# Fitting a helical minibinder to an acidic site on a CENP-V/GFA domain protein

A site that mixes hydrocarbon with carboxylates poses two problems at once: a binder must cover the nonpolar surface while leaving the nearby charges access to water or to polar partners. The target here, a CENP-V/GFA domain-containing protein from unclassified Paracoccaceae, offered such a site to a 66-residue minibinder. All structures and binding effects described are predictions rather than measurements, and they may be mistaken.

Target sequence: MTKLAGSCQCGSITFSSELEPMFVNQCNCERCRKMFGVVQASAIFADHEVEFNGEPSIYTFEGGSGGKIHAHFCPICATKTHFYADALDGLVGIVLGTIDDNHKYPPNSEIFTNYKLNWLKDNGCITESFEEAAVYERLEKVIKSLEDRDIL

Starting binder: MKIEELIELLDRHQARLRMEIRELDEAQGDPKSDPDYIRYLELKIRLRREIIALIERKIREKRAAQ

Backbone model:
């Protein structure tokens, strides 16, 4: 049963999952601001949990944690739909704005708050907040979430 | 995702697990290795093993439904 679905703006790239995201992360770093406009908010899944259709193009750049980020985008409408991070290999981030009914998935963690725009106030949804990349904390969180999925 | 796609994905994760185990072994054998780097590699391996387990379970479920 599909629980999450979405697409790029023109519909050429689509995706779906039978699962809810493990968590939704907001990145405040300057690179994400240039790529995504204000912040990068994404729903986190294991790579096998999401089915993609269509033919995205890929733009690779160095992320705030030092590893490479492979941003996938629609070559027709330029929408960035998902990305893979080498530092968190095995996971996929789904760009929050491309998810249907995305109001259901407010960010509950954030990173690089040392770069946070001063007009972005806390909205009460974020429960974990990190000044920098927090790679170890994010890996531990993902491992716990996957262990919980395996039991179910 | 089709069983064939899951099997291909599983093979890729298993190959990466072997690489990560070698990387950890090399780092543990080097007295100059940063303990934080070793911890990072250990977490990557734990993540990899959980992903592999979930893909294996998904394949079993799809085979049982045939």
């Amino acid at each position: 049963m599909t629980k999450l679905a979405g697409s790029c703006q023109c519909g050429s790239i689509t995706f779906s999952s039978e699962l809810e995201p493990m968590f939704v992360n907001q990145c405040n770093c300057e690179r994400c601001r240039k790529m995504f406009g204000v912040v990068q908010a994404s729903a986190i899944f294991a790579d096998h949990e999401v089915e993609f259709n269509g033919e995205p193009s890929i733009y690779t750049f160095e992320g705030g944690s030092g590893g490479k980020i492979h941003a996938h985008f629609c070559p027709i409408c330029a929408t960035k739909t998902h990305f893979y991070a080498d530092a968190l290999d095995g996971l996929v981030g789904i760009v929050l704005g491309t998810i249907d009914d995305n109001h259901k998935y407010p960010p509950n963690s954030e990173i690089f708050t040392n770069y946070k725009l001063n007009w972005l106030k806390d909205n009460g949804c974020i429960t974990e907040s990190f000044e920098e990349a927090a790679v170890y904390e994010r890996l531990e969180k993902v491992i716990k979430s996957l262990e919980d999925r395996d039991i179910l | 995702m089709k069983i064939e796609e899951l099997i291909e994905l599983l093979d890729r994760h298993q190959a990466r697990l072997r690489m990560e185990i070698r990387e950890l072994d090399e780092a543990q054998g080097d007295p100059k290795s940063d303990p934080d780097y070793i911890r990072y590699l250990e977490l990557k391996i734990r993540l990899r093993r959980e992903i592999i387990a979930l893909i294996e379970r998904k394949i079993r479920e799809k085979r049982a439904a045939q």

The binder's second helix lay along a target helix bearing Y136, L139, I143 and L146, with the acidic E140, E147 and D150 alongside. Its first helix reached the target's D47, H48 and loop residue D89. Each step modified the current lead, the best design so far, and was compared with it.

## Step 1: A15S and R46Q

With A15S and R46Q, computed binding stayed about level. Position 15, in the first helix, had no steady target contact as either residue. In the second helix, Q46 kept arginine's packing on the target's I143 but gave up the salt bridge to E147, suggesting that this ion pair was dispensable. Neither change was kept.

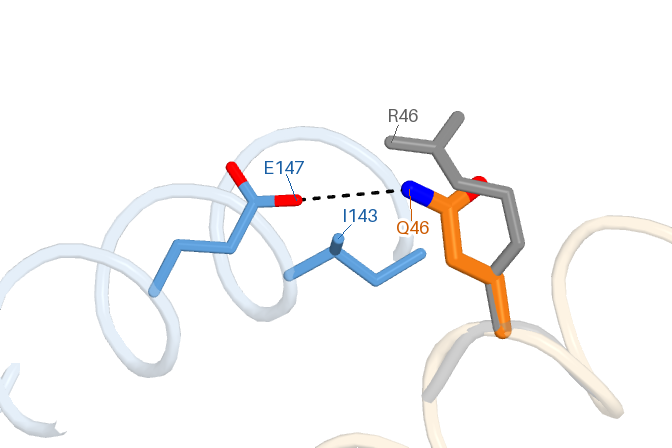
R46Q beside the target's I143 and E147, with the old side chain gray, the new one orange and target residues blue. Each close-up shows one of several predicted models, with close polar atoms joined by dashes; only those that persist from model to model count as bonds in the text.

## Step 2: I51F and I55V

The pair I51F and I55V sent computed binding sharply down and was discarded. In the second helix, I51 had rested on the target's G90; phenylalanine also reached A46, L91 and L146. V55 only grazed the target's H48, against which isoleucine had packed. The binder's L9 and H13 both lost hold of target D47, so the ring may have wedged the partners apart, although the shorter valine could share the blame.

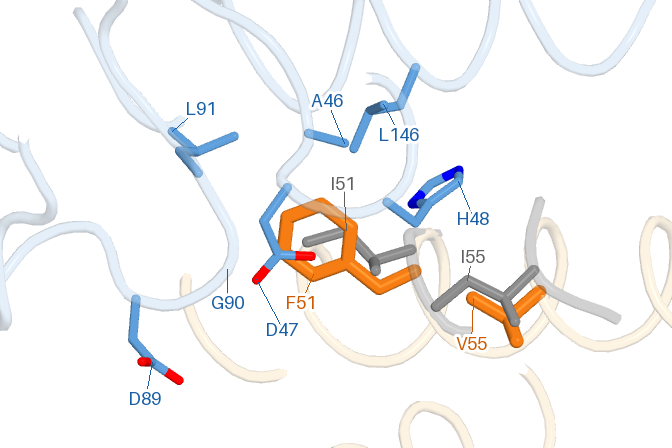
I51F and I55V near the target's A46, H48, G90, L91 and L146.

## Step 3: L9H

Computed binding went up with L9H, which became the current lead. Like leucine, this first-helix histidine packed on the target's D47 and H48, while the binder's M1 gained contact with target E51. A polar ring may suit those polar neighbors better than a hydrocarbon branch, though no new hydrogen bond appeared at position 9.

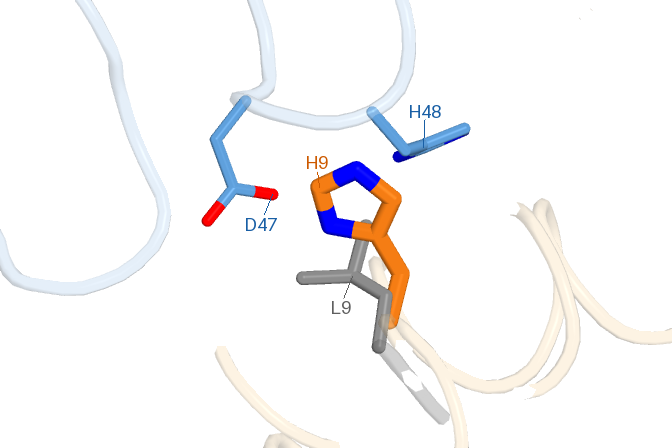
L9H against the target's D47 and H48.

## Step 4: R12Y

R12Y made little difference to computed binding and was not kept. On the first helix, a salt bridge to the target's D47 gave way to a hydrogen bond and packing with D89, apparently an even trade.

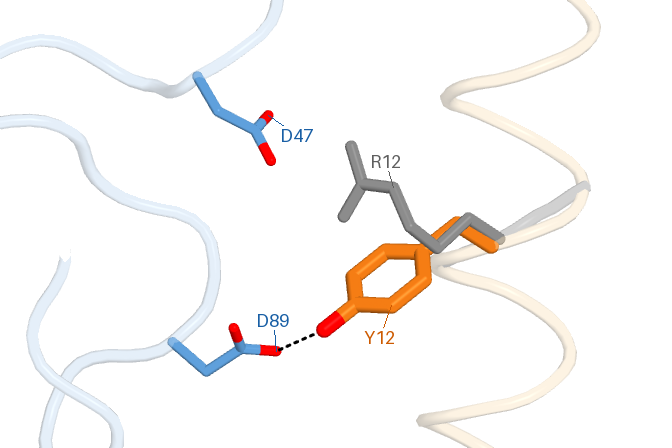
R12Y with the target's D47 and D89.

## Step 5: R48Y and R57N

Together, R48Y and R57N drove computed binding far down, leaving the lead as it was. Y48 still packed on the target's D89 but could not form arginine's salt bridge. Farther along the second helix, R57 had paired with target D150 and hydrogen-bonded to the backbone of R149, D150 and L152; asparagine bonded only to D150. Removing positive charge at both places probably left this acidic surface poorly matched.

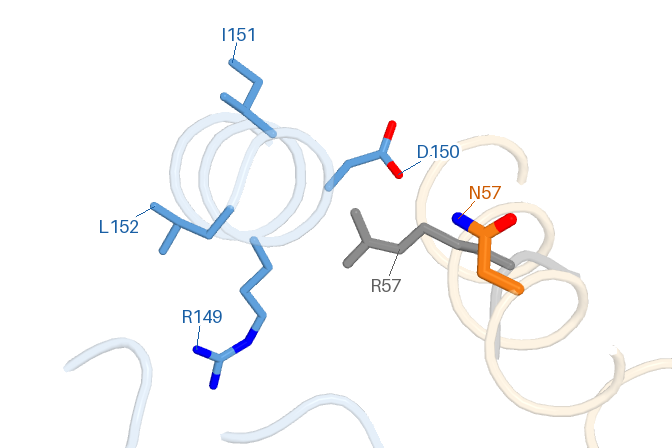
R57N beside the target's R149, D150 and L152.

## Step 6: H9N and I51Y

A large fall in computed binding followed H9N and I51Y, and both were dropped. N9 replaced histidine's packing with a hydrogen bond to the target's D47. Y51 extended beyond target G90 to A46, L91 and L146 and bonded to the D89 backbone. Both aromatic rings tried at position 51 thus added contacts in weaker-ranked designs, hinting at crowding, though neither was tested alone.

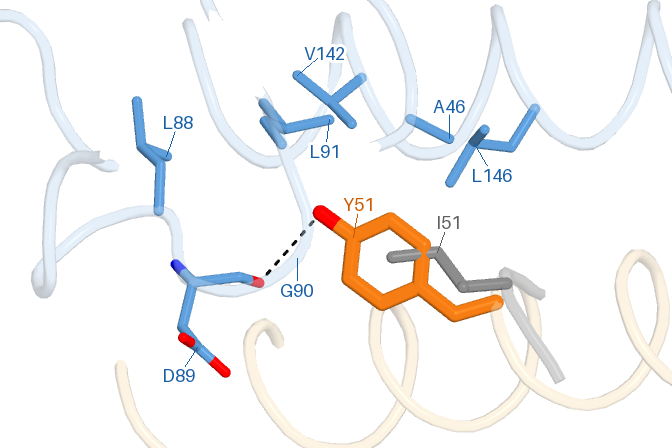
I51Y among the target's A46, D89, G90, L91 and L146.

## Step 7: E50A and L54S

After E50A and L54S, computed binding was roughly unchanged, so the lead stood. Both sit on the second helix. A50 kept contact with the target's L146 while removing a negative charge near E147 and D150. S54 exchanged packing on target L146, R149 and D150 for a hydrogen bond to H48.

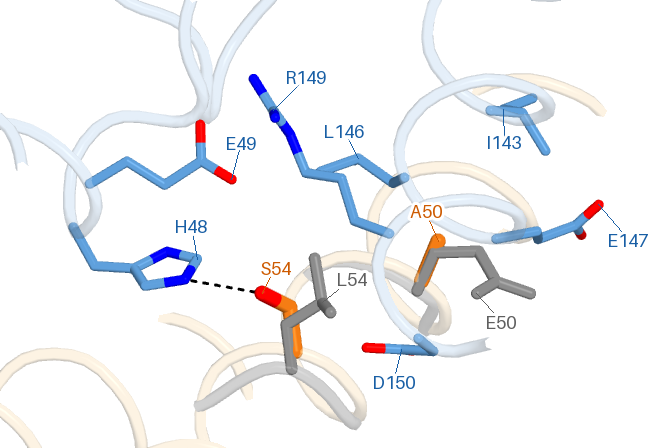
E50A and L54S near the target's H48, L146, E147, R149 and D150.

## Step 8: K32D

Reversing a charge with K32D left computed binding essentially where it was. Neither side chain at this binder loop position made steady contact with the target, and lysine was retained.

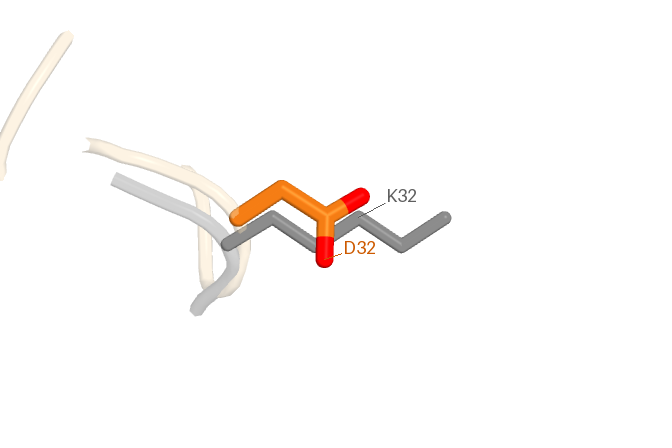
K32D, with no target residue close enough to be drawn.

## Step 9: M1W

M1W brought computed binding down steeply and was set aside. At the binder's N-terminus, tryptophan preserved methionine's packing and backbone hydrogen bond with the target's E51, and added packing on V50 and a bond to the H48 backbone. The binder's distant R39 lost its packing on target Y136, but the contacts do not explain so large a loss.

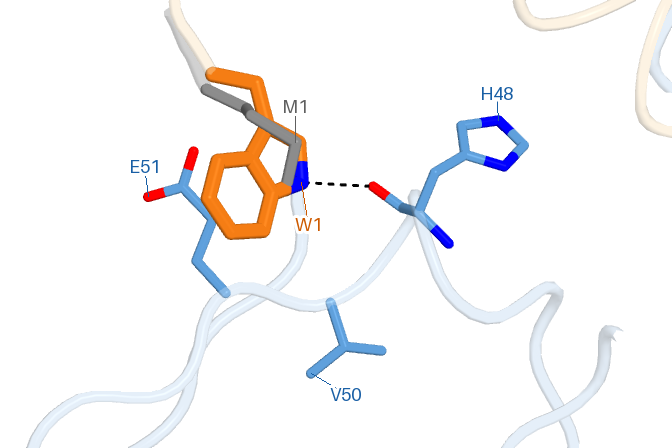
M1W beside the target's H48, V50 and E51.

## Step 10: K44Q and L47V

With K44Q and L47V, computed binding rose, and both second-helix changes entered the lead. K44 had lacked a steady partner, whereas glutamine hydrogen-bonded to the backbone of the target's D89. V47 kept leucine's contacts with target V142 and I143 but no longer reached L91. The binder's H13, Y40 and I51 gained packing on target G90, A87 and A46, respectively, while Y40 left Y136. The new bond, the smaller side chain or both may have settled the binder against the target's loop.

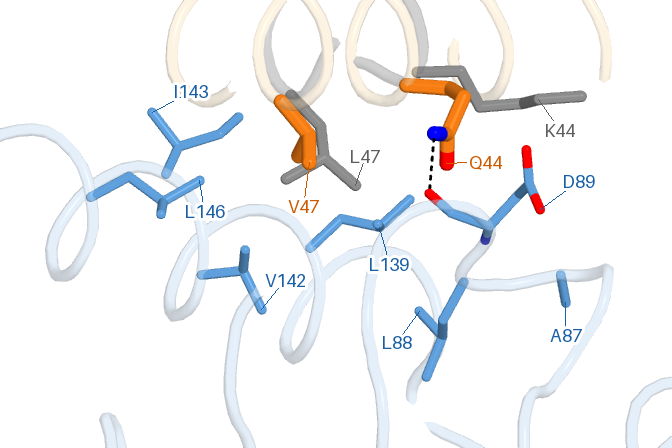
K44Q and L47V near the target's A87, D89, V142 and I143.

## Step 11: Q44N and K58V

Computed binding went down with Q44N and K58V, which were not adopted. Asparagine, a methylene shorter than glutamine, lost the bond to the target's D89 backbone and merely brushed A87 and L139. Late in the second helix, V58 gave up lysine's salt bridge to target E18. Either loss could account for the decline.

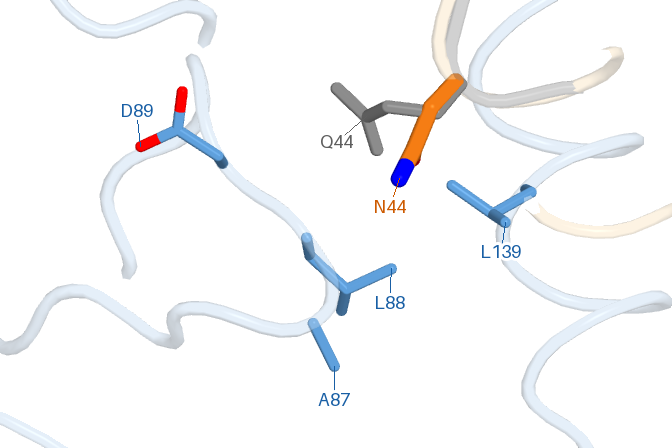
Q44N near the target's A87, D89 and L139.

## Step 12: R12Y and E50L

Combining R12Y with E50L held computed binding about steady, and neither was kept. R12 had no steady partner in this lead; tyrosine again packed on and hydrogen-bonded to the target's D89. L50 kept glutamate's packing on target L146 and E147 and added I143.

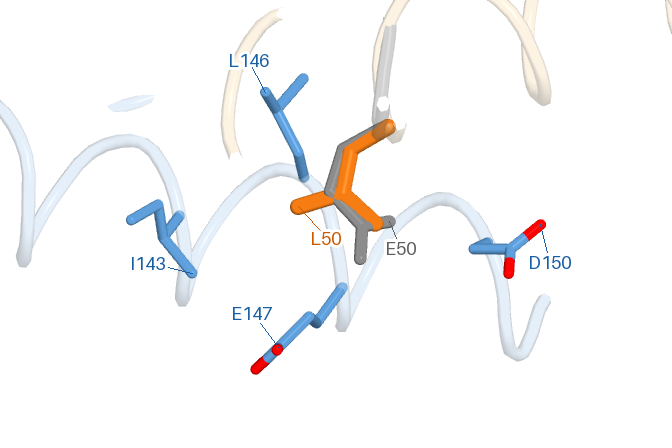
E50L against the target's I143, L146, E147 and D150.

## Step 13: E50L

On its own, E50L also produced no clear shift in computed binding, so glutamate stayed. Leucine reached the target's I143 and removed the like-charge pairing with E147 and D150. Since an alanine here had also been tolerated, that repulsion seemed to cost little, perhaps because water screened it.

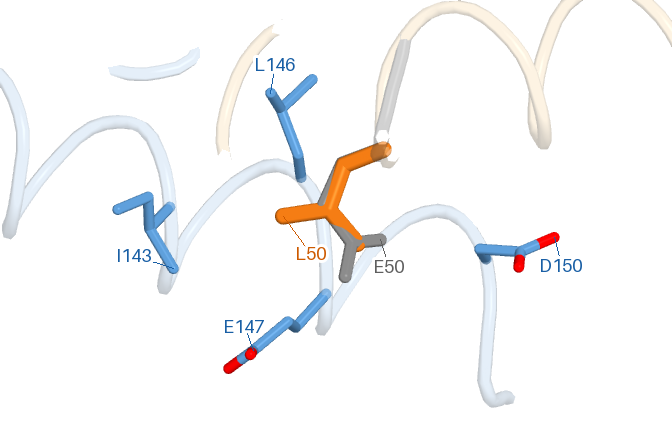
E50L with the target's I143, L146, E147 and D150.

## Step 14: R48Y

R48Y alone lowered computed binding and was rejected. Tyrosine packed on the target's D89 and hydrogen-bonded to it, but the salt bridge was gone, as was the binder's H13 contact with target G90. A neutral donor appeared to be an inadequate substitute for arginine's charge.

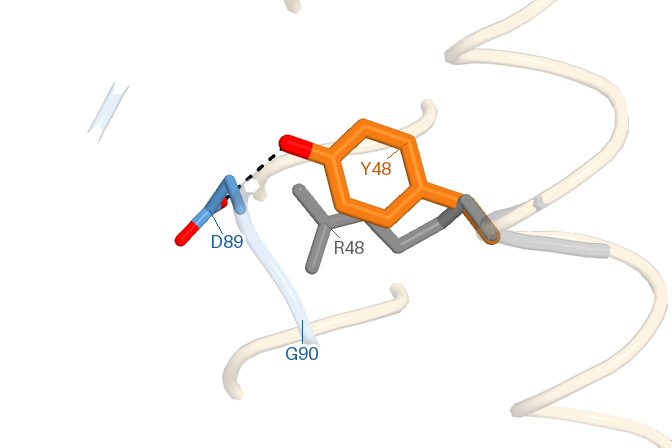
R48Y beside the target's D89 and G90.

## Step 15: R16K

Computed binding hardly moved with R16K, and the lead kept arginine. Lysine maintained the first helix's salt bridge to the target's D89 and also packed against it, suggesting that either cation could serve.

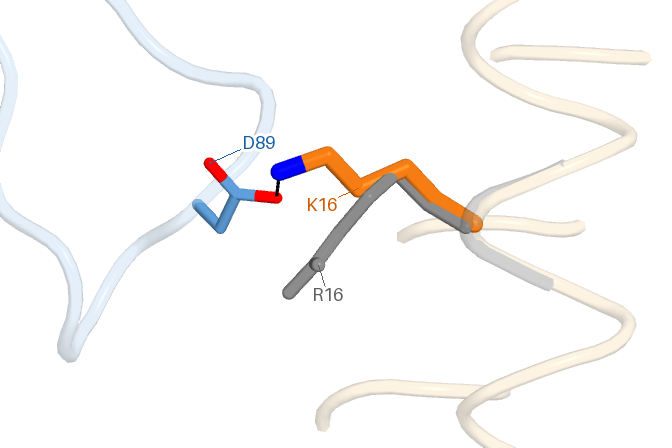
R16K with the target's D89.

## Step 16: L54S

Tested singly, L54S gave about the same computed binding and was not carried forward. Serine again traded packing on the target's L146, R149 and D150 for a hydrogen bond to H48, which may have compensated. The binder's R57 lost its backbone bonds to target R149 and D150 without evident penalty.

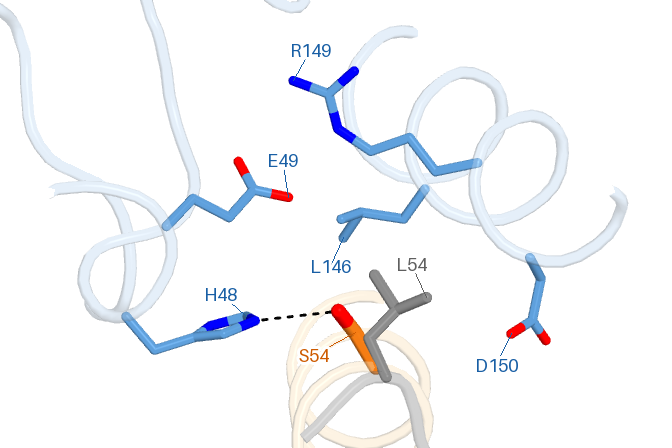
L54S near the target's H48, L146, R149 and D150.

## Step 17: R46Q and R48Y

Pairing R46Q with R48Y took computed binding down, and the lead was retained. Q46 lost the salt bridge to the target's E147, and Y48 replaced the one to D89 with a hydrogen bond. Because R46Q had been tolerated earlier and R48Y alone caused a similar decline, position 48 was the likelier cause.

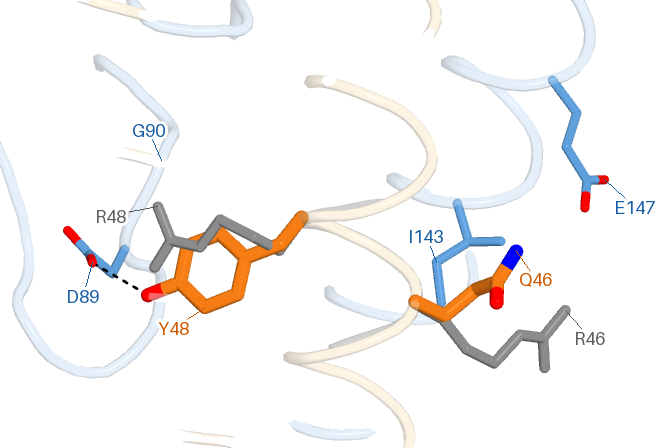
R46Q and R48Y with the target's D89, G90, I143 and E147.

## Step 18: A53R

A53R had no appreciable effect on computed binding and was left out. Alanine at this second-helix position had made no steady contact; arginine packed on the target's D150 and formed a salt bridge with it. The binder's R57 already paired with that carboxylate, so another cation may have added little.

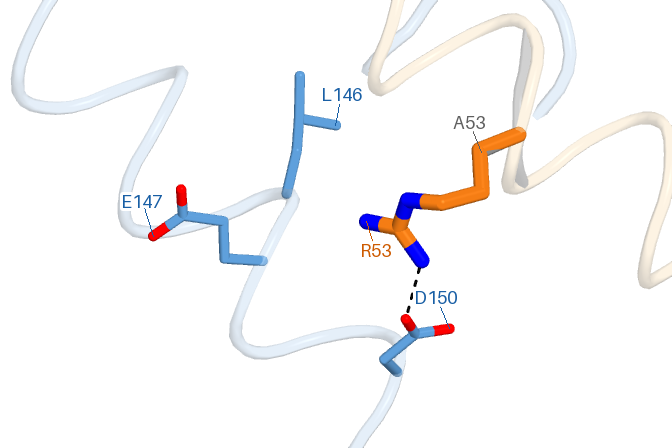
A53R beside the target's L146, E147 and D150.

## The resulting design

The best design carried L9H, K44Q and L47V. Its computed binding was far above that of the start, and its interface was predicted with confidence.

Final binder: MKIEELIEHLDRHQARLRMEIRELDEAQGDPKSDPDYIRYLELQIRVRREIIALIERKIREKRAAQ

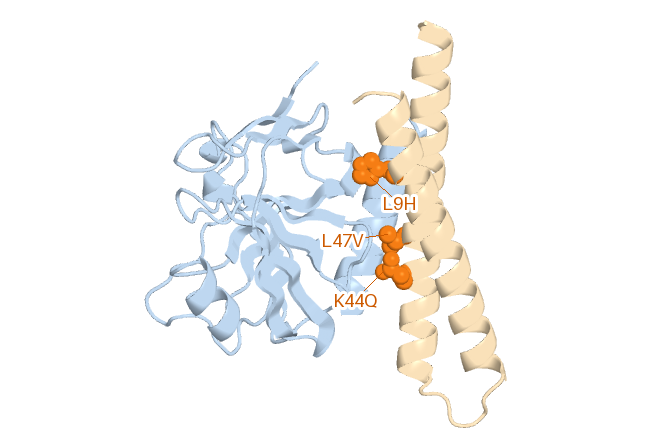
The whole final complex, with the target pale blue, the binder pale orange and side chains that differ from the start shown as orange spheres.

## What this target wants from a binder

The predictions favor a nonpolar stripe on the binder's second helix, with Y40, L43, V47 and I51 covering the target's surface around L139, V142, I143 and L146. Positions 40 and 43 were never varied. Valine at 47 was favored together with glutamine at 44, whose side chain reached the backbone of target D89.

Around that stripe, they favor histidine at binder position 9, against target D47 and H48, and arginine at 48, against D89. Either arginine or lysine served at 16. The binder's R57 and K58, paired with target D150 and E18, seem worth keeping, although neither was changed alone. Binder positions 12, 15, 32, 46, 50, 53 and 54 tolerated the substitutions tried.

The models argue against tryptophan at binder position 1, tyrosine at 48 and, less certainly, aromatic rings at 51. Extra contacts alone did not reliably raise predicted binding at this site.